Mutational analysis of a minibinder for an HK97 gp10 family phage protein

The target was the HK97 gp10 family phage protein from Actinorugispora endophytica.

Target sequence: MQEIGISLASASPDEWKKVHFQCDALVDTANVKFGVVRPGDSRDRTRPSMDVSKKMRELRNGMYSQGKGTWLTDHHIATRPGKYSIDYGTEPDFTIPPVAGSRKLDLQYFPRDDEHIPDWLRRKLQEEKNE

Starting binder sequence: MKTKLSKEMKKQLKEYGEEMAEYFKEEIFPNLKNPRIKHYPLNLEDKGTAGFRVRFYDDKDDKKPVFQLNIYFEFLN

Here is the predicted structure of the unmutated complex.
Amino acid sequence: MQEIGISLASASPDEWKKVHFQCDALVDTANVKFGVVRPGDSRDRTRPSMDVSKKMRELRNGMYSQGKGTWLTDHHIATRPGKYSIDYGTEPDFTIPPVAGSRKLDLQYFPRDDEHIPDWLRRKLQEEKNE
Amino acid sequence: MKTKLSKEMKKQLKEYGEEMAEYFKEEIFPNLKNPRIKHYPLNLEDKGTAGFRVRFYDDKDDKKPVFQLNIYFEFLN
């Protein structure tokens, strides 16, 4: 987990104040938001390192718990000096829609007992069934 | 407030999308038999952001990607 924060910090130029990384993911979709706060004019040079996406996939697989699935949203925030936080959740932002059928496929790869299916996911699966 | 992309930022987004596509081909999906990778910019200026999308396919005629990655940047003050 801290390795991902180090990778995010490593991908950013010197003089940053804060790095924010959010990943909203299913088994075949990832929507990633990335931001760096620094004095002035920094956005032209900001990007995460290439291995962050690989590490995110490994983390999702490794955090699977039998019957509970894995995380659906992941927030990393690094703030100088030396502050780092991670927050996992099951309420992703899919304003940009995932691949068709992704929600059902994710349950096949990362099964959830009924009590661990989040309400938004249950609703979306029912909507697909009624169409 | 709408965020406009500079010419340099658009160039960097295109270069990053190309680098990410190659990285995924080599490191995440090395065993795709017939990989097709499509990447293109995402214009979300009405939401104050921009980014790119990469779609990976493992079939010449398959219209459904095996993976979709969207990366976009929130411009923080």

Binding was never measured, and all structures and outcomes described here are computational predictions.

The first candidate, with phenylalanine in place of Glu19, isoleucine in place of Leu76 and serine in place of Asn77, was computed to be unfavorable relative to its parent, the starting binder. Phe19 still lay against target Met50 but could not form a salt bridge with target Arg47. That loss may have outweighed the added contact between Ile76 and target Val36.

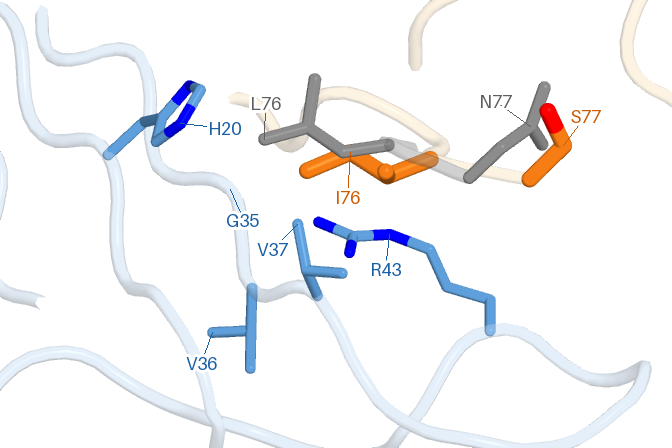
Isoleucine in place of Leu76 and serine in place of Asn77 near target Val36, Val37 and Arg43, with old side chains gray, new ones orange and target residues blue. Dashes in these pictures mark polar contacts in a single prediction; the text follows the consensus of the predictions, so the two can differ.

Aspartate in place of Tyr16, glutamate in place of Arg53, methionine in place of Phe67 and lysine in place of Leu69 were together computed to be unfavorable. The binder docked differently, with Asp16 pairing with target Arg47 but leaving target Pro48. Lys69 brought a positive charge near target Arg57, a likely source of repulsion.

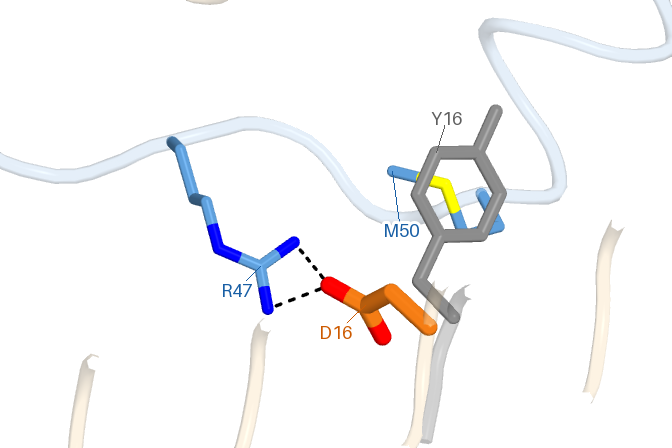
Aspartate in place of Tyr16 near target Arg47 and Met50, with the parent overlaid on the new pose.

With phenylalanine in place of both Met9 and Tyr23, glycine in place of Pro65 and arginine in place of Phe75, the computed effect was unfavorable. Phe23 preserved the tyrosine's contacts, so the cost more plausibly arose where Gly65 lost target Val99 and Arg75 lost target Arg43.

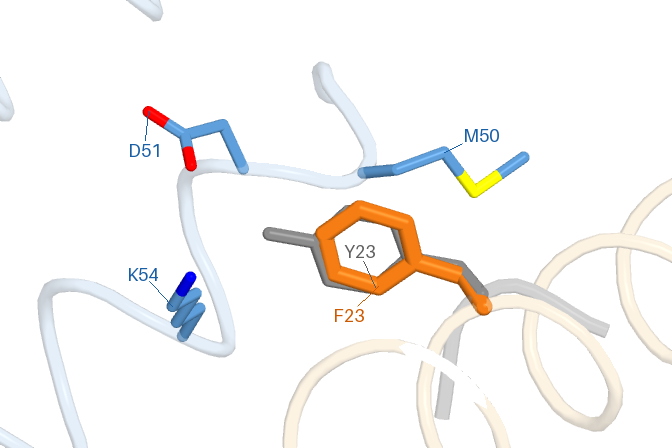
Phenylalanine in place of Tyr23 beside target Met50, Asp51 and Lys54.

A candidate carrying leucine in place of Met20, arginine in place of Lys64, tyrosine in place of Phe67 and serine in place of Asn70 was computed to be favorable and became the parent. Arg64 added a salt bridge to target Asp28, Tyr67 reached target Arg57, and binder Ile71 settled against target Val32. Ser70 preserved the backbone pairing between binder and target strands. The salt bridge plausibly helped, although no mutation was tested alone.

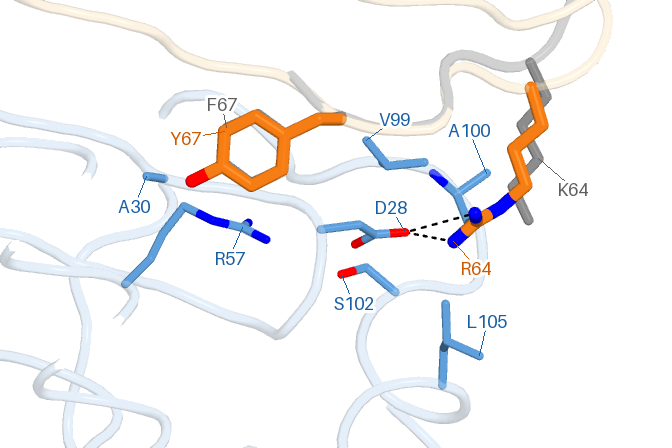
Tyrosine in place of Phe67 and arginine in place of Lys64 near target Asp28, Arg57, Val99 and Ala100.

Alanine in place of Leu42, methionine in place of Arg64, threonine in place of Tyr72 and proline in place of Glu74 were computed to be unfavorable. The salt bridges to target Asp28 and Lys33 disappeared, as did the packing of the Tyr72 ring. Pro74, which has no amide hydrogen, also lost backbone pairing with target Phe34.

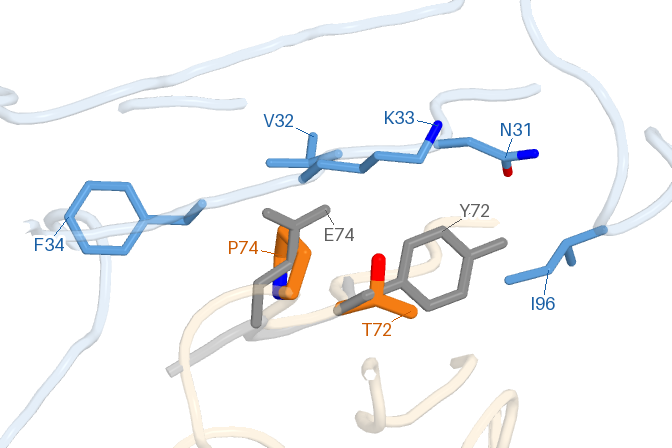
Threonine in place of Tyr72 and proline in place of Glu74 beside target Lys33, Phe34 and Ile96.

The combination of tryptophan in place of Tyr16, valine in place of Tyr23, arginine in place of Leu42 and lysine in place of Tyr67 was computed to be strongly unfavorable. The binder could not be placed reliably, leaving no new contacts to interpret. The replaced tyrosines had covered target residues including Pro48, Met50 and Arg57.

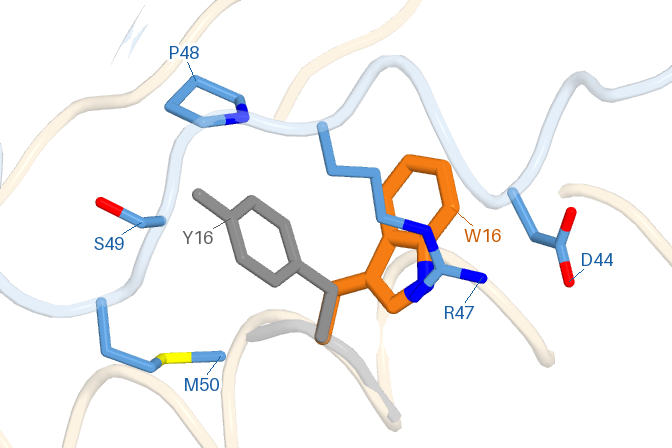
Tryptophan in place of Tyr16, overlaid on the parent's pose near target Arg47, Pro48 and Met50.

For phenylalanine in place of Tyr67, histidine in place of Leu69 and leucine in place of Phe73, the computed result was unfavorable. Phe67 only grazed target Arg57, His69 moved off target Ala30, and Leu73 exchanged target Phe34 and Pro48 for Val32. These changes suggested poorer hydrophobic packing along the binder strand.

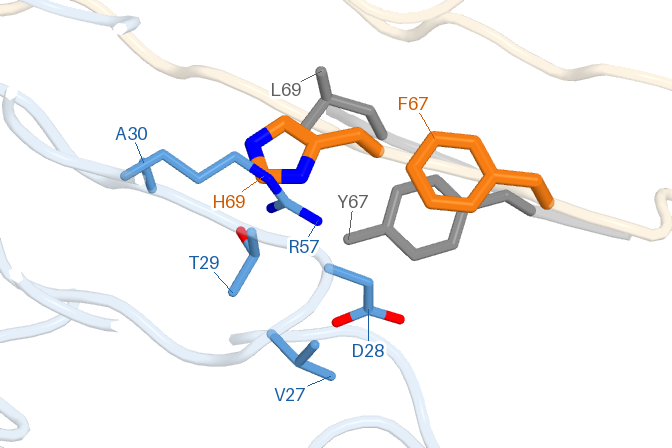
Phenylalanine in place of Tyr67 and histidine in place of Leu69 near target Asp28, Thr29 and Arg57, with the parent overlaid on the new pose.

Isoleucine in place of both Arg53 and Ser70, histidine in place of Val66 and methionine in place of Tyr72 were computed to be roughly neutral, and the parent was retained. Both isoleucines met target Ile96, while Met72 maintained strand pairing. The added packing may have been offset by losses that included the salt bridge from binder Glu27 to target Lys54.

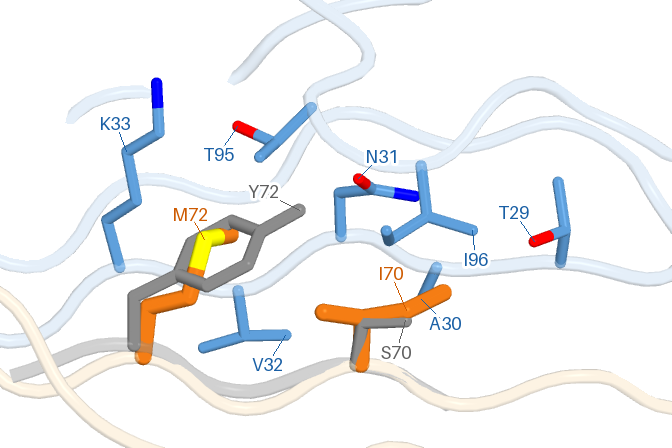
Methionine in place of Tyr72 and isoleucine in place of Ser70 near target Asn31, Lys33 and Ile96.

A candidate with phenylalanine in place of Ile28, valine in place of Tyr72 and asparagine in place of Phe75 was computed to be unfavorable. Val72 kept its backbone hydrogen bonds but seemed too short to reach target Lys33 and Ile96. Phe28 lost target Lys54, and Asn75 made no lasting contact.

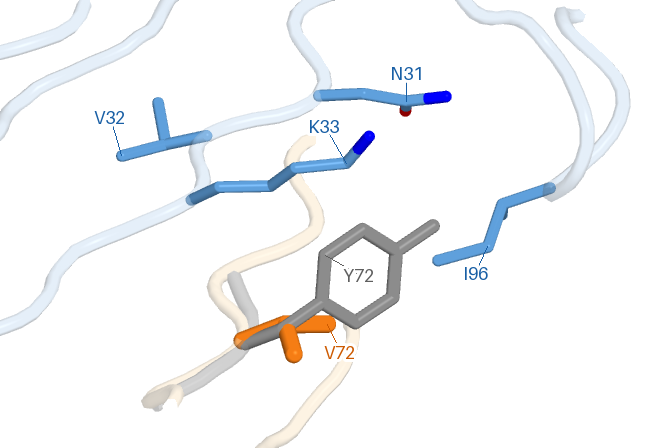
Valine in place of Tyr72 beside target Val32, Lys33 and Ile96.

Glutamate in place of Tyr16, tryptophan in place of Tyr23 and lysine in place of Phe73 were computed to be highly unfavorable. Glu16 only brushed target Arg47 and Pro48, and Lys73 no longer covered that proline. Replacing both rings around a nonpolar residue with charged groups probably contributed.

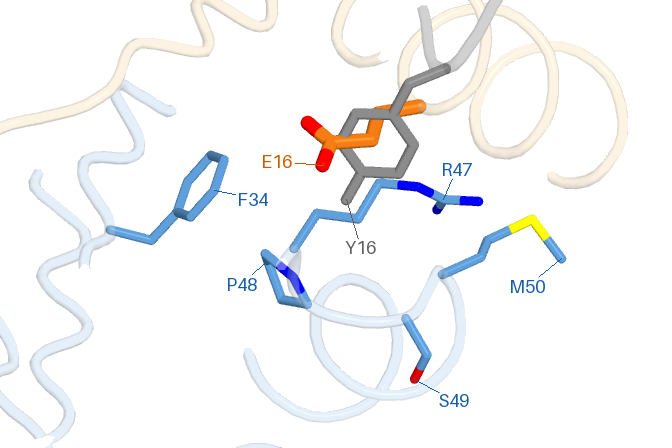
Glutamate in place of Tyr16 near target Arg47, Pro48 and Met50.

Putting tyrosine in place of Gln12 and methionine in place of both Tyr16 and Ser70 was computed to be unfavorable. Met16 lost the packing against target Pro48 and Met50, along with the hydrogen bond to the Pro48 backbone. New contacts from Tyr12 to target Thr46 and from Met70 to target Ile96 apparently did not compensate.

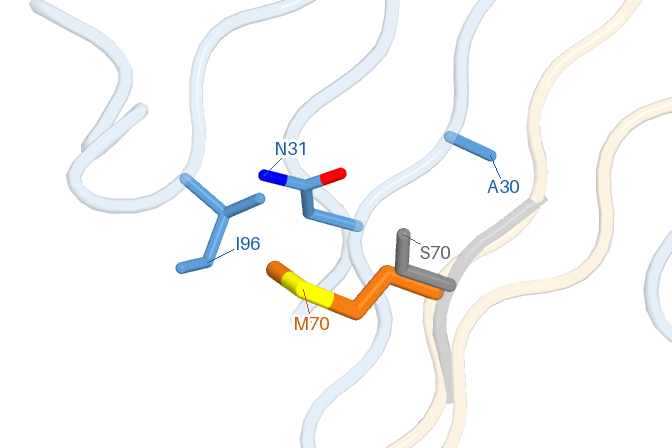
Methionine in place of Ser70 beside target Ala30, Asn31 and Ile96.

With lysine in place of Tyr67, glutamine in place of Tyr72 and tyrosine in place of Asn77, the candidate was computed to be unfavorable. The binder shifted, and position 72 paired with target Ala30 and Val32 instead of Val32 and Phe34. This slip and the disengagement of Lys67 may have outweighed the extensive new contacts of Tyr77.

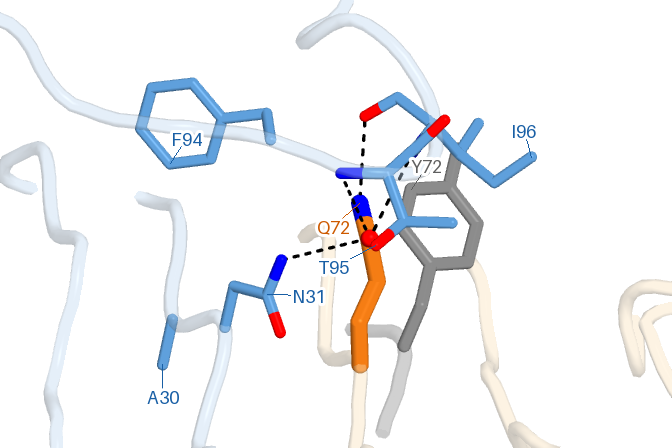
Glutamine in place of Tyr72 near target Asn31, Thr95 and Ile96, with the parent overlaid on the new pose.

Isoleucine in place of Glu19, arginine in place of Tyr23, methionine in place of Ile28 and proline in place of Ile71 had an unfavorable computed effect. Ile19 and Arg23 largely withdrew from target Met50, and Met28 lost target Lys54. Pro71 may have distorted the strand, since neighboring Tyr72 no longer paired with target Phe34.

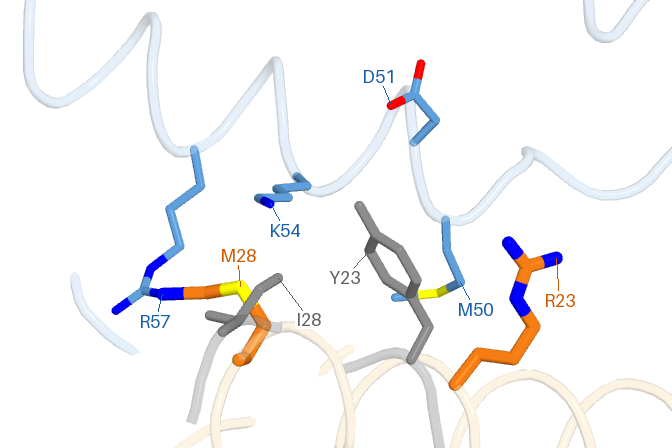
Methionine in place of Ile28 and arginine in place of Tyr23 near target Met50, Lys54 and Arg57.

A candidate bearing tryptophan in place of Tyr23, leucine in place of Gln68, valine in place of Glu74 and leucine in place of Phe75 was computed to be strongly unfavorable. Trp23 kept the tyrosine's partners. However, the nonpolar Leu68 and Val74 gave up, respectively, a hydrogen bond to the target Pro97 backbone and the salt bridge to target Lys33, which may explain part of the decline.

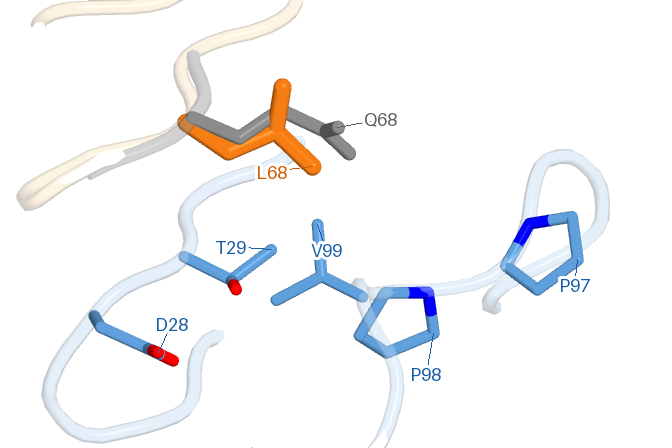
Leucine in place of Gln68 beside target Thr29, Pro97 and Val99.

Alanine in place of Glu19, tryptophan in place of Tyr23, arginine in place of Tyr67 and phenylalanine in place of Ile71 were computed to be very unfavorable. The binder adopted another pose, in which Trp23 left target Met50 for Arg57 and Asn61, while Ala19 and Arg67 had no stable partners. The bulkier residues may have fitted the original arrangement poorly.

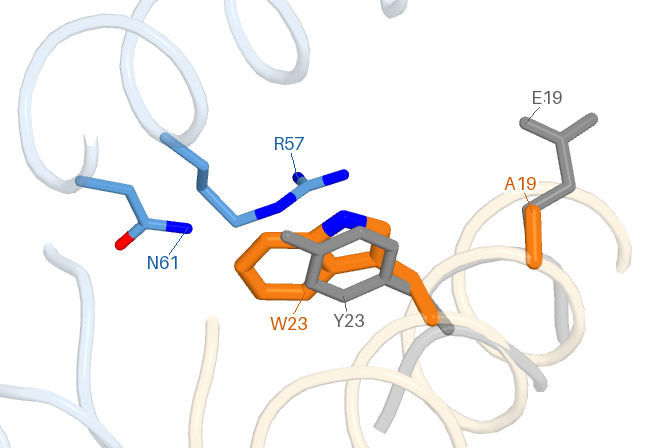
Tryptophan in place of Tyr23 and alanine in place of Glu19, with target Arg57 and Asn61 drawn and the parent overlaid on the new pose.

The computed effect of methionine in place of Leu42, glutamate in place of Arg64 and leucine in place of Phe73 was unfavorable. Met42 gained packing against target Ile96, but Leu73 lost target Pro48. Charge reversal at binder position 64 removed the salt bridge to target Asp28 and probably introduced repulsion.

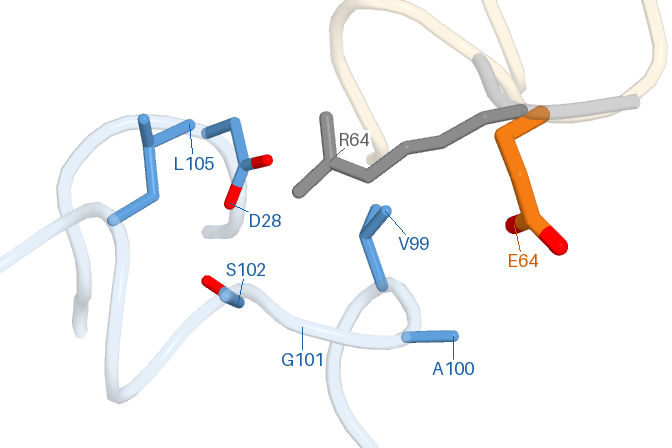
Glutamate in place of Arg64 near target Asp28, Val99 and Ala100.

Phenylalanine in place of Tyr16, glutamate in place of Leu20 and tyrosine in place of Leu44 were computed to be unfavorable. Lacking the hydroxyl, Phe16 could not hydrogen-bond to the target Pro48 backbone, and it also left target Met50. A hydrogen bond from Glu20 to target Ser53 and packing of Tyr44 against target Ile96 seemed insufficient in return.

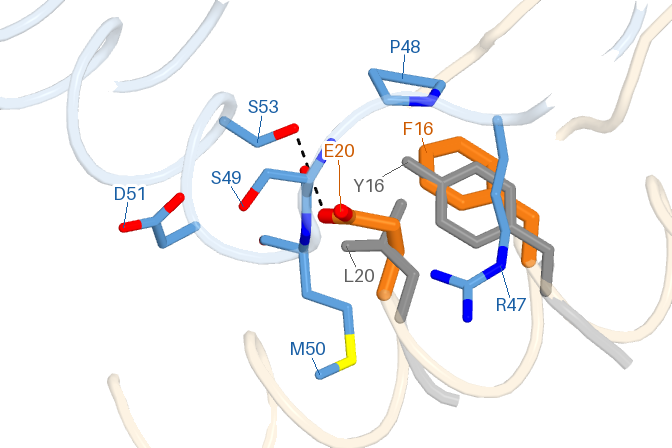
Phenylalanine in place of Tyr16 and glutamate in place of Leu20 near target Pro48, Met50 and Ser53.

Leucine in place of Phe24, valine in place of Phe29 and phenylalanine in place of Leu69 were computed to be favorable and were carried forward. Whereas Leu69 had rested only against target Ala30, Phe69 also reached target Val32, Val52 and Ser53, spanning strand and helix. The smaller Leu24 and Val29 made little or no target contact but may have left room for the ring.

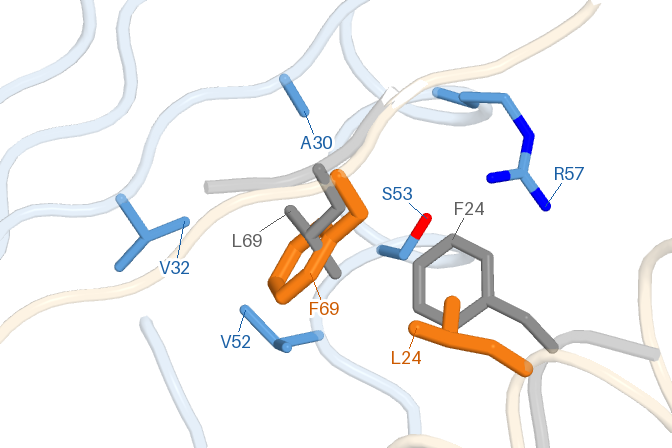
Phenylalanine in place of Leu69 and leucine in place of Phe24 near target Ala30, Val32, Val52 and Ser53.

This candidate was the best overall. It was computed to be far more favorable than the starting binder, and its interface was predicted with confidence.

Final binder sequence: MKTKLSKEMKKQLKEYGEELAEYLKEEIVPNLKNPRIKHYPLNLEDKGTAGFRVRFYDDKDDKRPVYQFSIYFEFLN

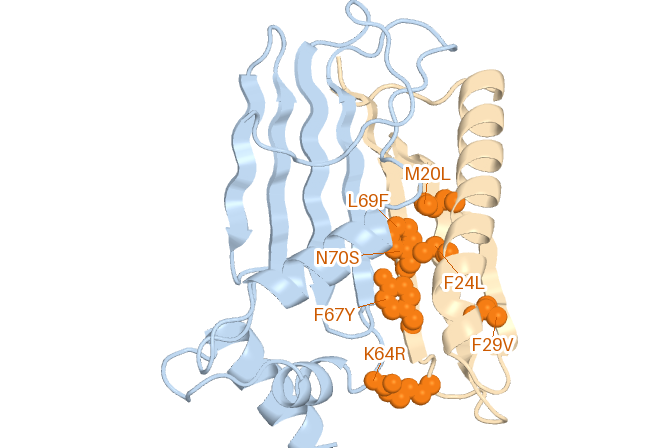
The whole final complex, with the target pale blue, the binder pale orange and side chains that differ from the start shown as orange spheres.

Because mutations were always combined, preferences at individual positions remained inferences. The predictions favored a binder strand whose residues 68, 70, 72, 74 and 76 paired with the target backbone from Asp28 to Arg38. Along it they favored aromatic side chains, with Tyr67 against target Arg57, Phe69 between target Val32 and Val52, and Phe73 against target Phe34. Binder position 72 suited a large residue able to reach target Lys33, either tyrosine or possibly methionine. Polar anchors came from Arg64 to target Asp28, Gln68 to the target Pro97 backbone, and Glu74 to target Lys33.

On the binder helix, the predictions favored Tyr16, whose ring and hydroxyl both engaged target Pro48, together with Leu20 and Tyr23 around target Met50. Every candidate that replaced either tyrosine fared worse, and all those with tryptophan at position 23 fared much worse. The predictions also argued against proline within the binder strand, charged residues at positions 67, 69 and 73, short side chains at 72, and loss of the positive charge at 64.